# Design review: a nanobody against a Catenibacillus scindens HEAT repeat protein

The starting design is a nanobody that lies across a helical face of its target, a HEAT repeat protein from Catenibacillus scindens, using all three CDRs and part of its framework. Every structure and binding outcome described here is computed rather than measured.

Target: MSKLDKVQKVVHKGKVHELVKLTQDKEEEIRMAAVSGLGEVGGDDGFNALIALLESEDEEIKIAAVKALAIVNNDHAETHLRYLMEHDSNPKIQEAIRKSLSILSKSSH

Starting design: QVQLQESGGGLVQAGGSLRLSCAASGSILDRAPLTWYRQAPGKQREWVATMYRDGDTVYASSVEGRFTLSRDNAKNTVYLQMNSLKPEDTAVYYCNLYLRATFYWGQGTQVTVSS

Numbering is sequential along each chain, not by an antibody scheme. Target residues are always labelled as such, and all others belong to the binder.

Framework residues Y37, R45 and W105 gather around target D44, D45 and N48. In CDR3, N96 hydrogen-bonds to target N48, while Y98, A101 and F103 cover the patch around target V20 and A49. P33 of CDR1 rests against target I51, A52 and E55. CDR2 spans target E55, H80 and Y83, with framework W47 alongside on target H76, T79 and H80. This is the first working design.

## 1. R53→N

R53→N, in CDR2, is predicted to bind worse. Arginine holds target E55 through a salt bridge and hydrogen bonds involving the backbone. Asparagine is shorter and neutral, so loss of the charge pair is a likely cause, though the variant cannot be placed reliably on the target.

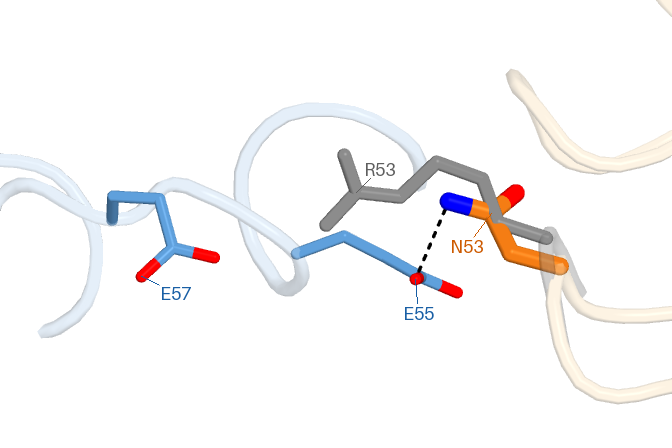
R53→N beside target E55 and E57, with the old side chain in gray, the new one in orange and target residues in blue. The close-ups each come from a single predicted structure, whose polar contacts are dashed; some don't hold up in repeat predictions, and the text doesn't count them.

## 2. F103→Q

In CDR3, F103→Q is predicted to be neutral, and the working design keeps phenylalanine. The ring contacts target V16, H17, V20, D45 and A49. Glutamine stays against target D45 and hydrogen-bonds to its backbone and to target N48. The polar gains appear to offset the lost nonpolar contact.

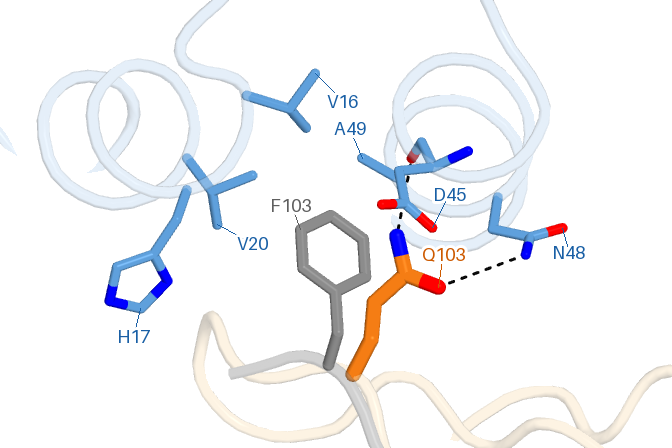
F103→Q among target V16, H17, V20, D45, N48 and A49.

## 3. P33→R and R100→N

With P33→R in CDR1 and R100→N in CDR3, predicted affinity decreases sharply. Proline sits against target I51, A52 and E55, whereas R100 has no stable partner. A long, charged arginine may fit that partly nonpolar site poorly, but the new pose is uncertain and the edits are not separated.

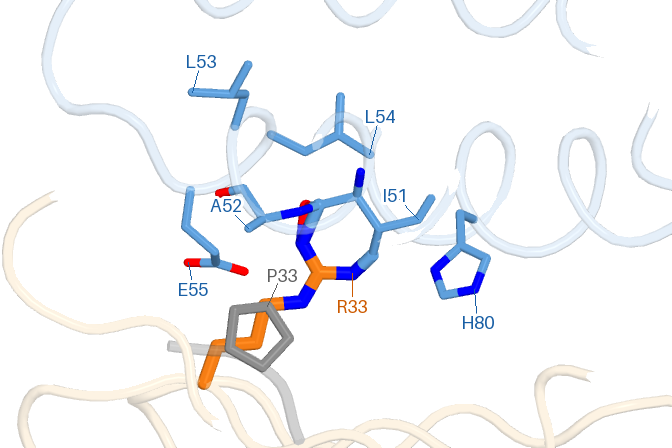
P33→R near target I51, A52, E55 and H80.

## 4. T50→L

Predicted binding is weaker with T50→L in CDR2. The small threonine lies against target H80, which W47 and Y52 also contact. Leucine may crowd this shared space, although there is no dependable model of its contacts.

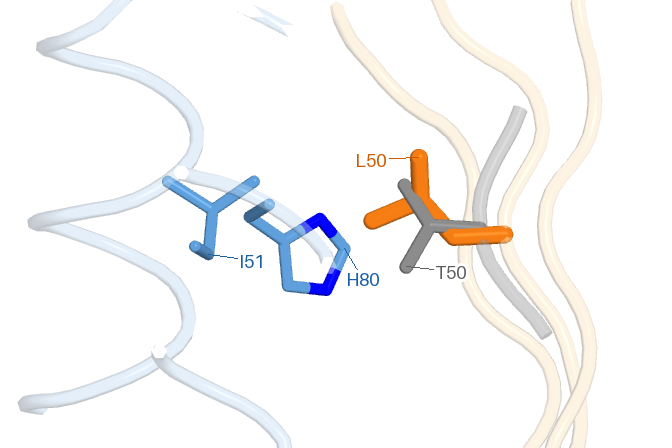
T50→L with target I51 and H80.

## 5. P33→S and Y52→M

The design pairing P33→S with Y52→M is far inferior by the score, and its placement is unresolved. In CDR2, Y52 lies against target E55 and Y83 and hydrogen-bonds to target H80. Methionine lacks both ring and hydroxyl, while serine offers target I51 and A52 less nonpolar surface than proline. Either loss could matter.

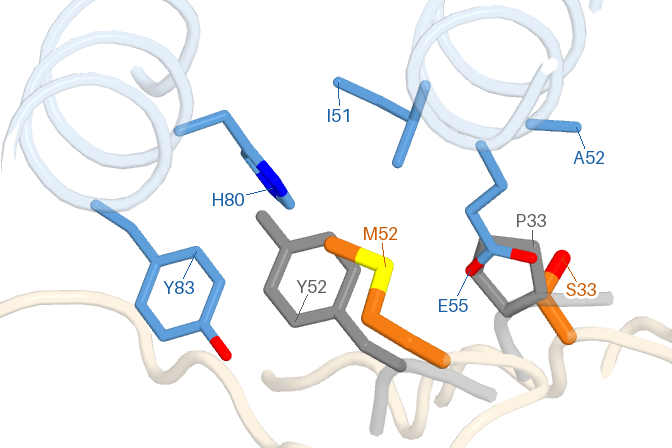
Y52→M and P33→S with target I51, A52, E55, H80 and Y83.

## 6. Y52→F and R53→K

Together, Y52→F and R53→K are predicted to be strongly deleterious. Phenylalanine lacks the hydroxyl suited to bonding with target H80. Lysine keeps a positive charge for target E55 but has less reach and fewer hydrogen-bond donors. With no reliable pose, the blame cannot be divided between these conservative CDR2 edits.

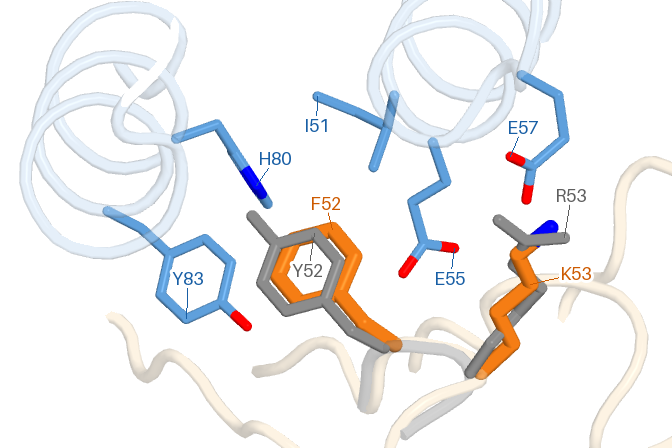
Y52→F and R53→K, laid onto the earlier design's pose, near target E55, H80 and Y83.

## 7. R53→S

Predicted affinity decreases with R53→S. Serine cannot form the salt bridge to target E55, and the variant finds no convincing position. That both serine and asparagine fall short suggests polarity alone is insufficient here.

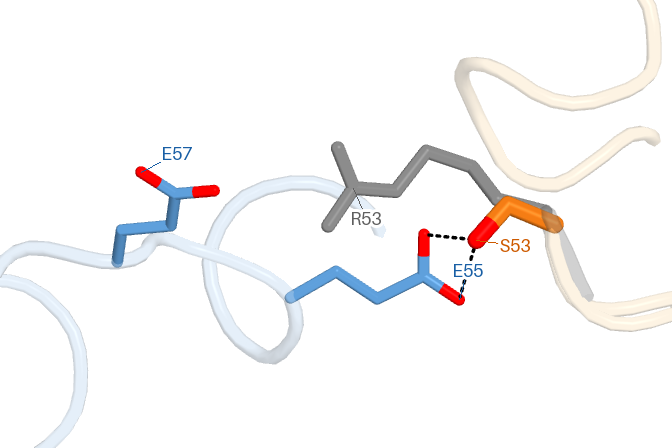
R53→S beside target E55 and E57.

## 8. F103→P

F103→P is inferior by the score, and its new contacts are uncertain. Proline removes the aromatic ring from target V16, H17 and V20 without offering the hydrogen bonds that glutamine makes in design 2. It may also distort the CDR3 backbone.

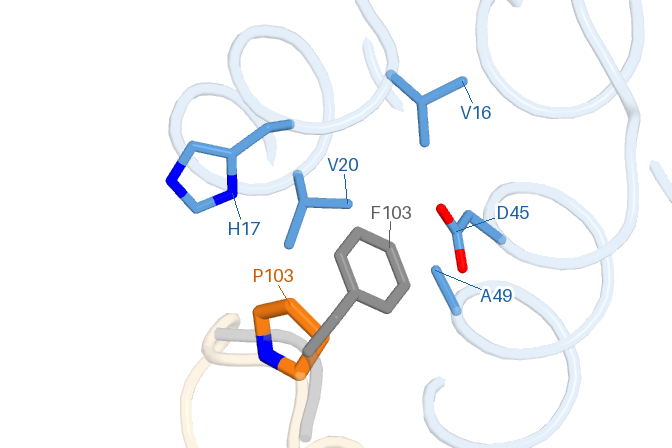
F103→P among target V16, H17, V20, D45 and A49.

## 9. Y98→R and R100→V

The CDR3 edits Y98→R and R100→V make predicted binding much weaker. Tyrosine covers target V20, A49 and A52, a nonpolar patch that probably suits arginine badly. R100 has no lasting target contact, but valine could alter the loop, and the model is too uncertain to distinguish these effects.

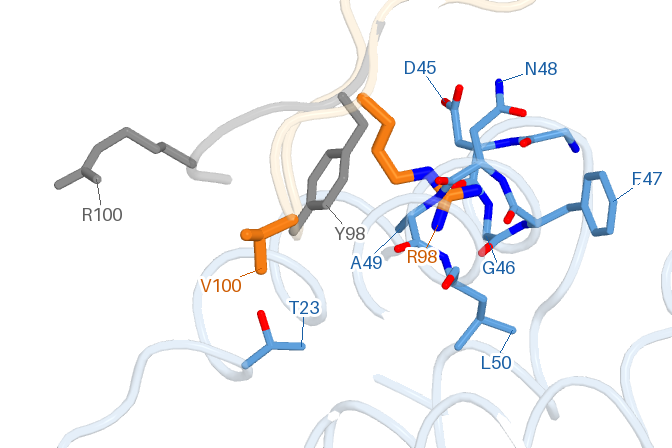
Y98→R and R100→V, laid onto the earlier design's pose, with target D45, N48 and A49 among the residues drawn.

## 10. T35→H

T35→H, in CDR1, is predicted to bind far better and enters the working design. Threonine only grazes target N48, whereas histidine rests against both target N48 and I51. The larger polar ring plausibly fills an underused space. Elsewhere, V58 gains contact with target T79, and A101 eases away from target V20.

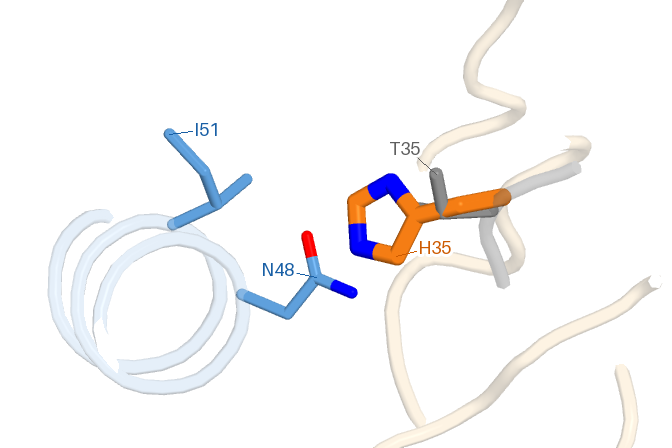
T35→H with target N48 and I51.

## 11. H35→Q and D54→M

Combining H35→Q with D54→M in CDR2 is predicted to be deleterious, so H35 stays. Glutamine only skims target N48 and I51, and position 54 trades a marginal contact with target Y83 for one with target E55. Y52 gains target I51, but P33, R45 and V58 lose some packing. The result fits a need for the histidine ring without isolating it.

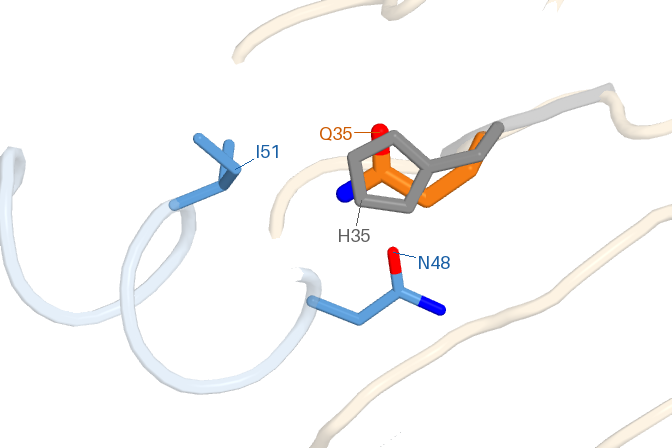
H35→Q with target N48 and I51.

## 12. A101→D

With A101→D in CDR3, the design is predicted to bind worse. Alanine lightly brushes target V20 and K21. Aspartate settles against target K21 without a salt bridge, and R45 loses its packing against target D44. These contacts do not clearly explain the decline.

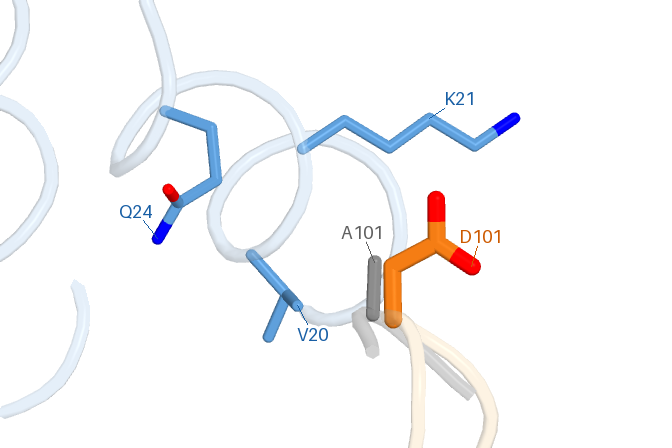
A101→D near target V20, K21 and Q24.

## 13. R53→N

Repeated with H35 present, R53→N causes a large decrease in predicted affinity. Asparagine again cannot supply the salt bridge to target E55, and no trustworthy pose emerges. The added contact at position 35 apparently cannot stand in for arginine.

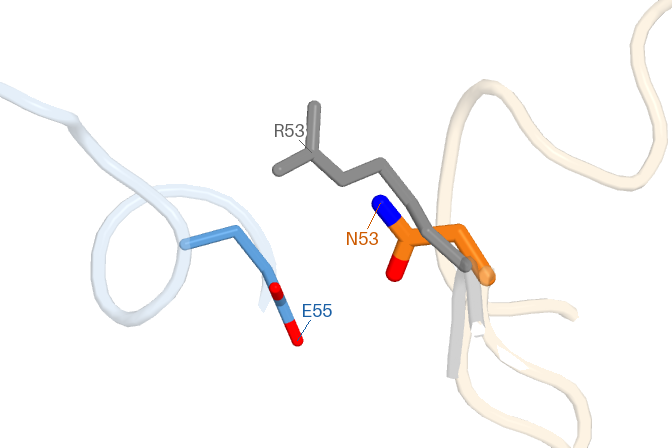
R53→N beside target E55.

## 14. R53→N and F103→L

Predicted binding is far weaker when R53→N accompanies F103→L, and the complex is poorly defined. The charge facing target E55 is removed, as is the aromatic ring over target V16, H17 and V20. Since R53→N alone causes a large drop, this says little about leucine.

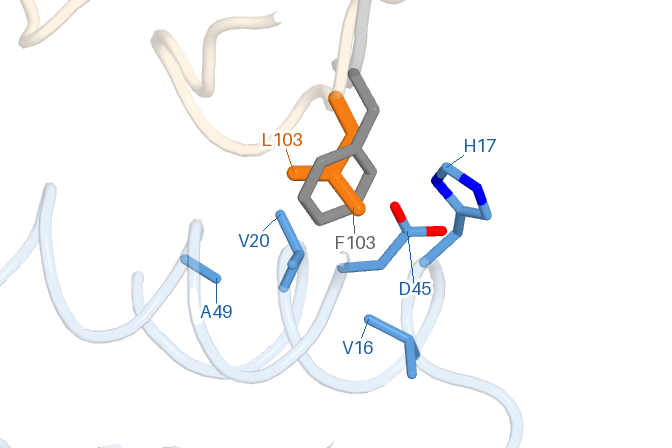
F103→L among target V16, H17, V20, D45 and A49.

## 15. P33→L and A101→D

The design with P33→L and A101→D is superior by the score, and both edits are carried forward. Leucine keeps proline's contacts with target I51 and A52 but leaves target E55. D101 makes only glancing contact with target H17, V20 and K21. Packing is lost between H35 and target I51, R45 and target D44, and V58 and target T79.

Because A101→D alone is predicted to be deleterious, leucine's nonpolar fit is a plausible source of the gain. It is not tested alone, however, and the edits may depend on each other.

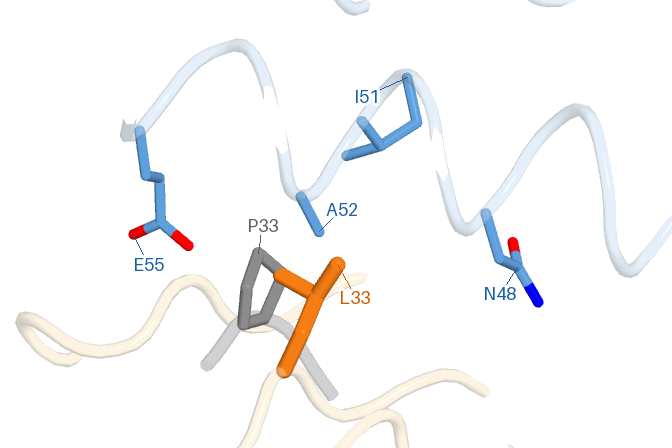
P33→L with target N48, I51, A52 and E55.

## 16. D56→G

D56→G, in CDR2, is inferior by the score. Aspartate lies against target Y83 and hydrogen-bonds to it, while glycine hardly reaches it. Y37 also loses packing against target N48. New contacts from V58 to target T79 and from D101 to target V20 seem not to compensate.

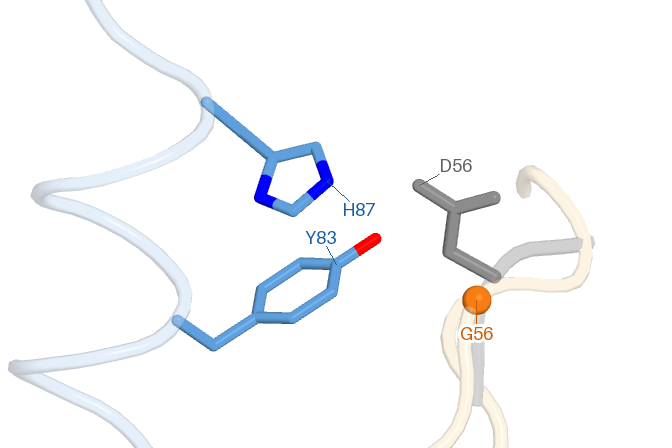
D56→G near target Y83 and H87.

## 17. Y98→R

On its own, Y98→R is predicted to be highly deleterious. Tyrosine now covers target N48, A49 and A52, and the arginine variant cannot be positioned with confidence. This uncharged surface probably favors a flat ring over a flexible cation.

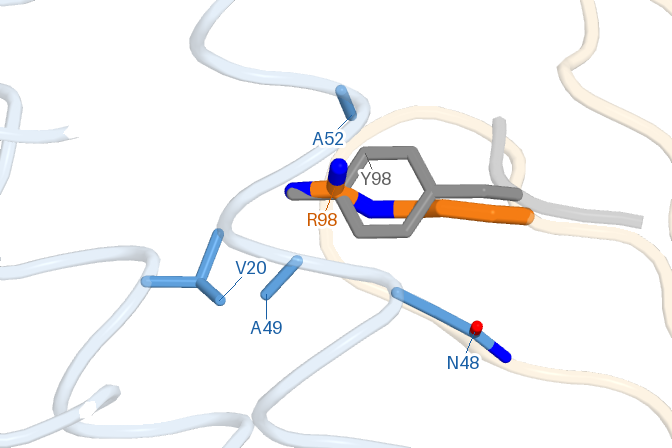
Y98→R with target V20, N48, A49 and A52.

## 18. Y52→F and Y98→L

The design carrying Y52→F and Y98→L is predicted to bind much worse. It gives up the hydroxyl facing target H80 and the ring over target N48, A49 and A52. Its pose is unreliable, and either edit or both could be responsible.

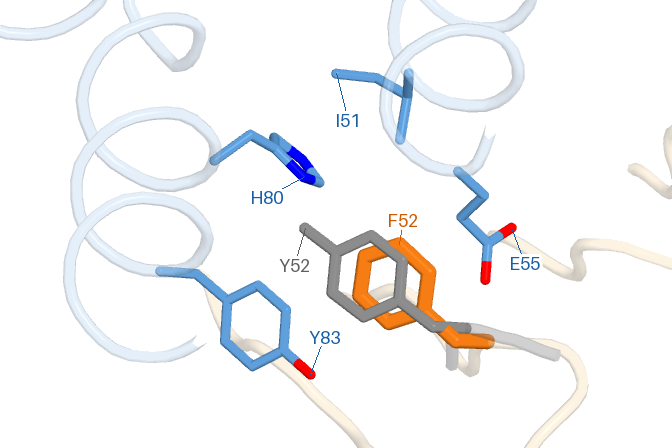
Y52→F, laid onto the earlier design's pose, with target I51, E55, H80 and Y83.

## 19. F103→Q

Predicted affinity increases with F103→Q, which joins the working design. By now phenylalanine's packing has narrowed to target V16 and D45. Glutamine again hydrogen-bonds to the backbone of target D45 and to target N48, while N96 loses its own bond to the latter. The edit is neutral in design 2, so it may help here because there is less ring contact to surrender.

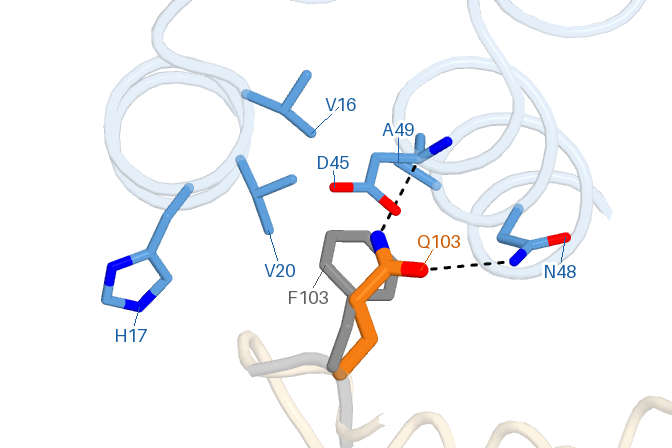
F103→Q among target V16, H17, V20, D45, N48 and A49.

## The final design

Design 19 is the best overall. It carries P33→L, T35→H, A101→D and F103→Q, and its predicted binding is far stronger than that of the starting design.

Final sequence: QVQLQESGGGLVQAGGSLRLSCAASGSILDRALLHWYRQAPGKQREWVATMYRDGDTVYASSVEGRFTLSRDNAKNTVYLQMNSLKPEDTAVYYCNLYLRDTQYWGQGTQVTVSS

Its interface is modelled with confidence and includes hydrogen bonds from T102 and the backbone of D101 to target H17.

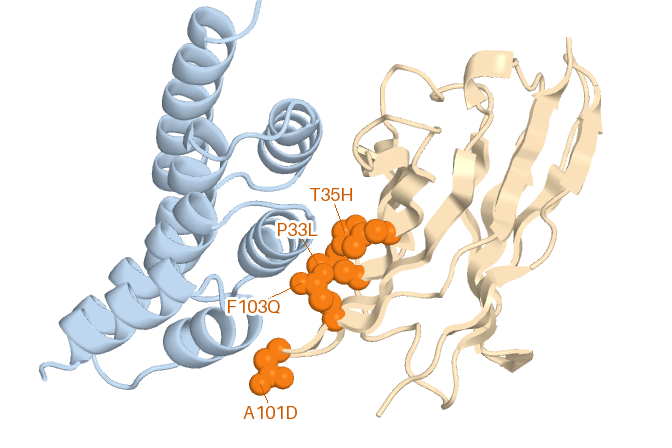
The final complex, with the target in pale blue, the binder in pale orange and side chains that differ from the start as orange spheres.

## What this target wants from a binder

The predictions favor close coverage of the stretch from target D44 to target E55. That means histidine at binder position 35 against target N48, a nonpolar residue at 33 over target I51 and A52, tyrosine at 98 over target A49 and A52, and arginine at 53 paired with target E55. Glutamine at 103 supplies hydrogen bonds whose value depends on the surrounding design, and D101 is favored only in company with L33.

Around target H80 and Y83, the predictions favor keeping the small T50 and the hydrogen-bonding D56, and probably Y52, which is only edited in pairs. Framework Y37, R45, W47 and W105 contact the target in both the starting and final designs, but their importance is untested.

The predictions argue against short neutral residues at 53, arginine at 98, leucine at 50, glycine at 56 and proline at 103. Arginine or serine at 33 and glutamine at 35 are also suspect, though only on the evidence of paired edits.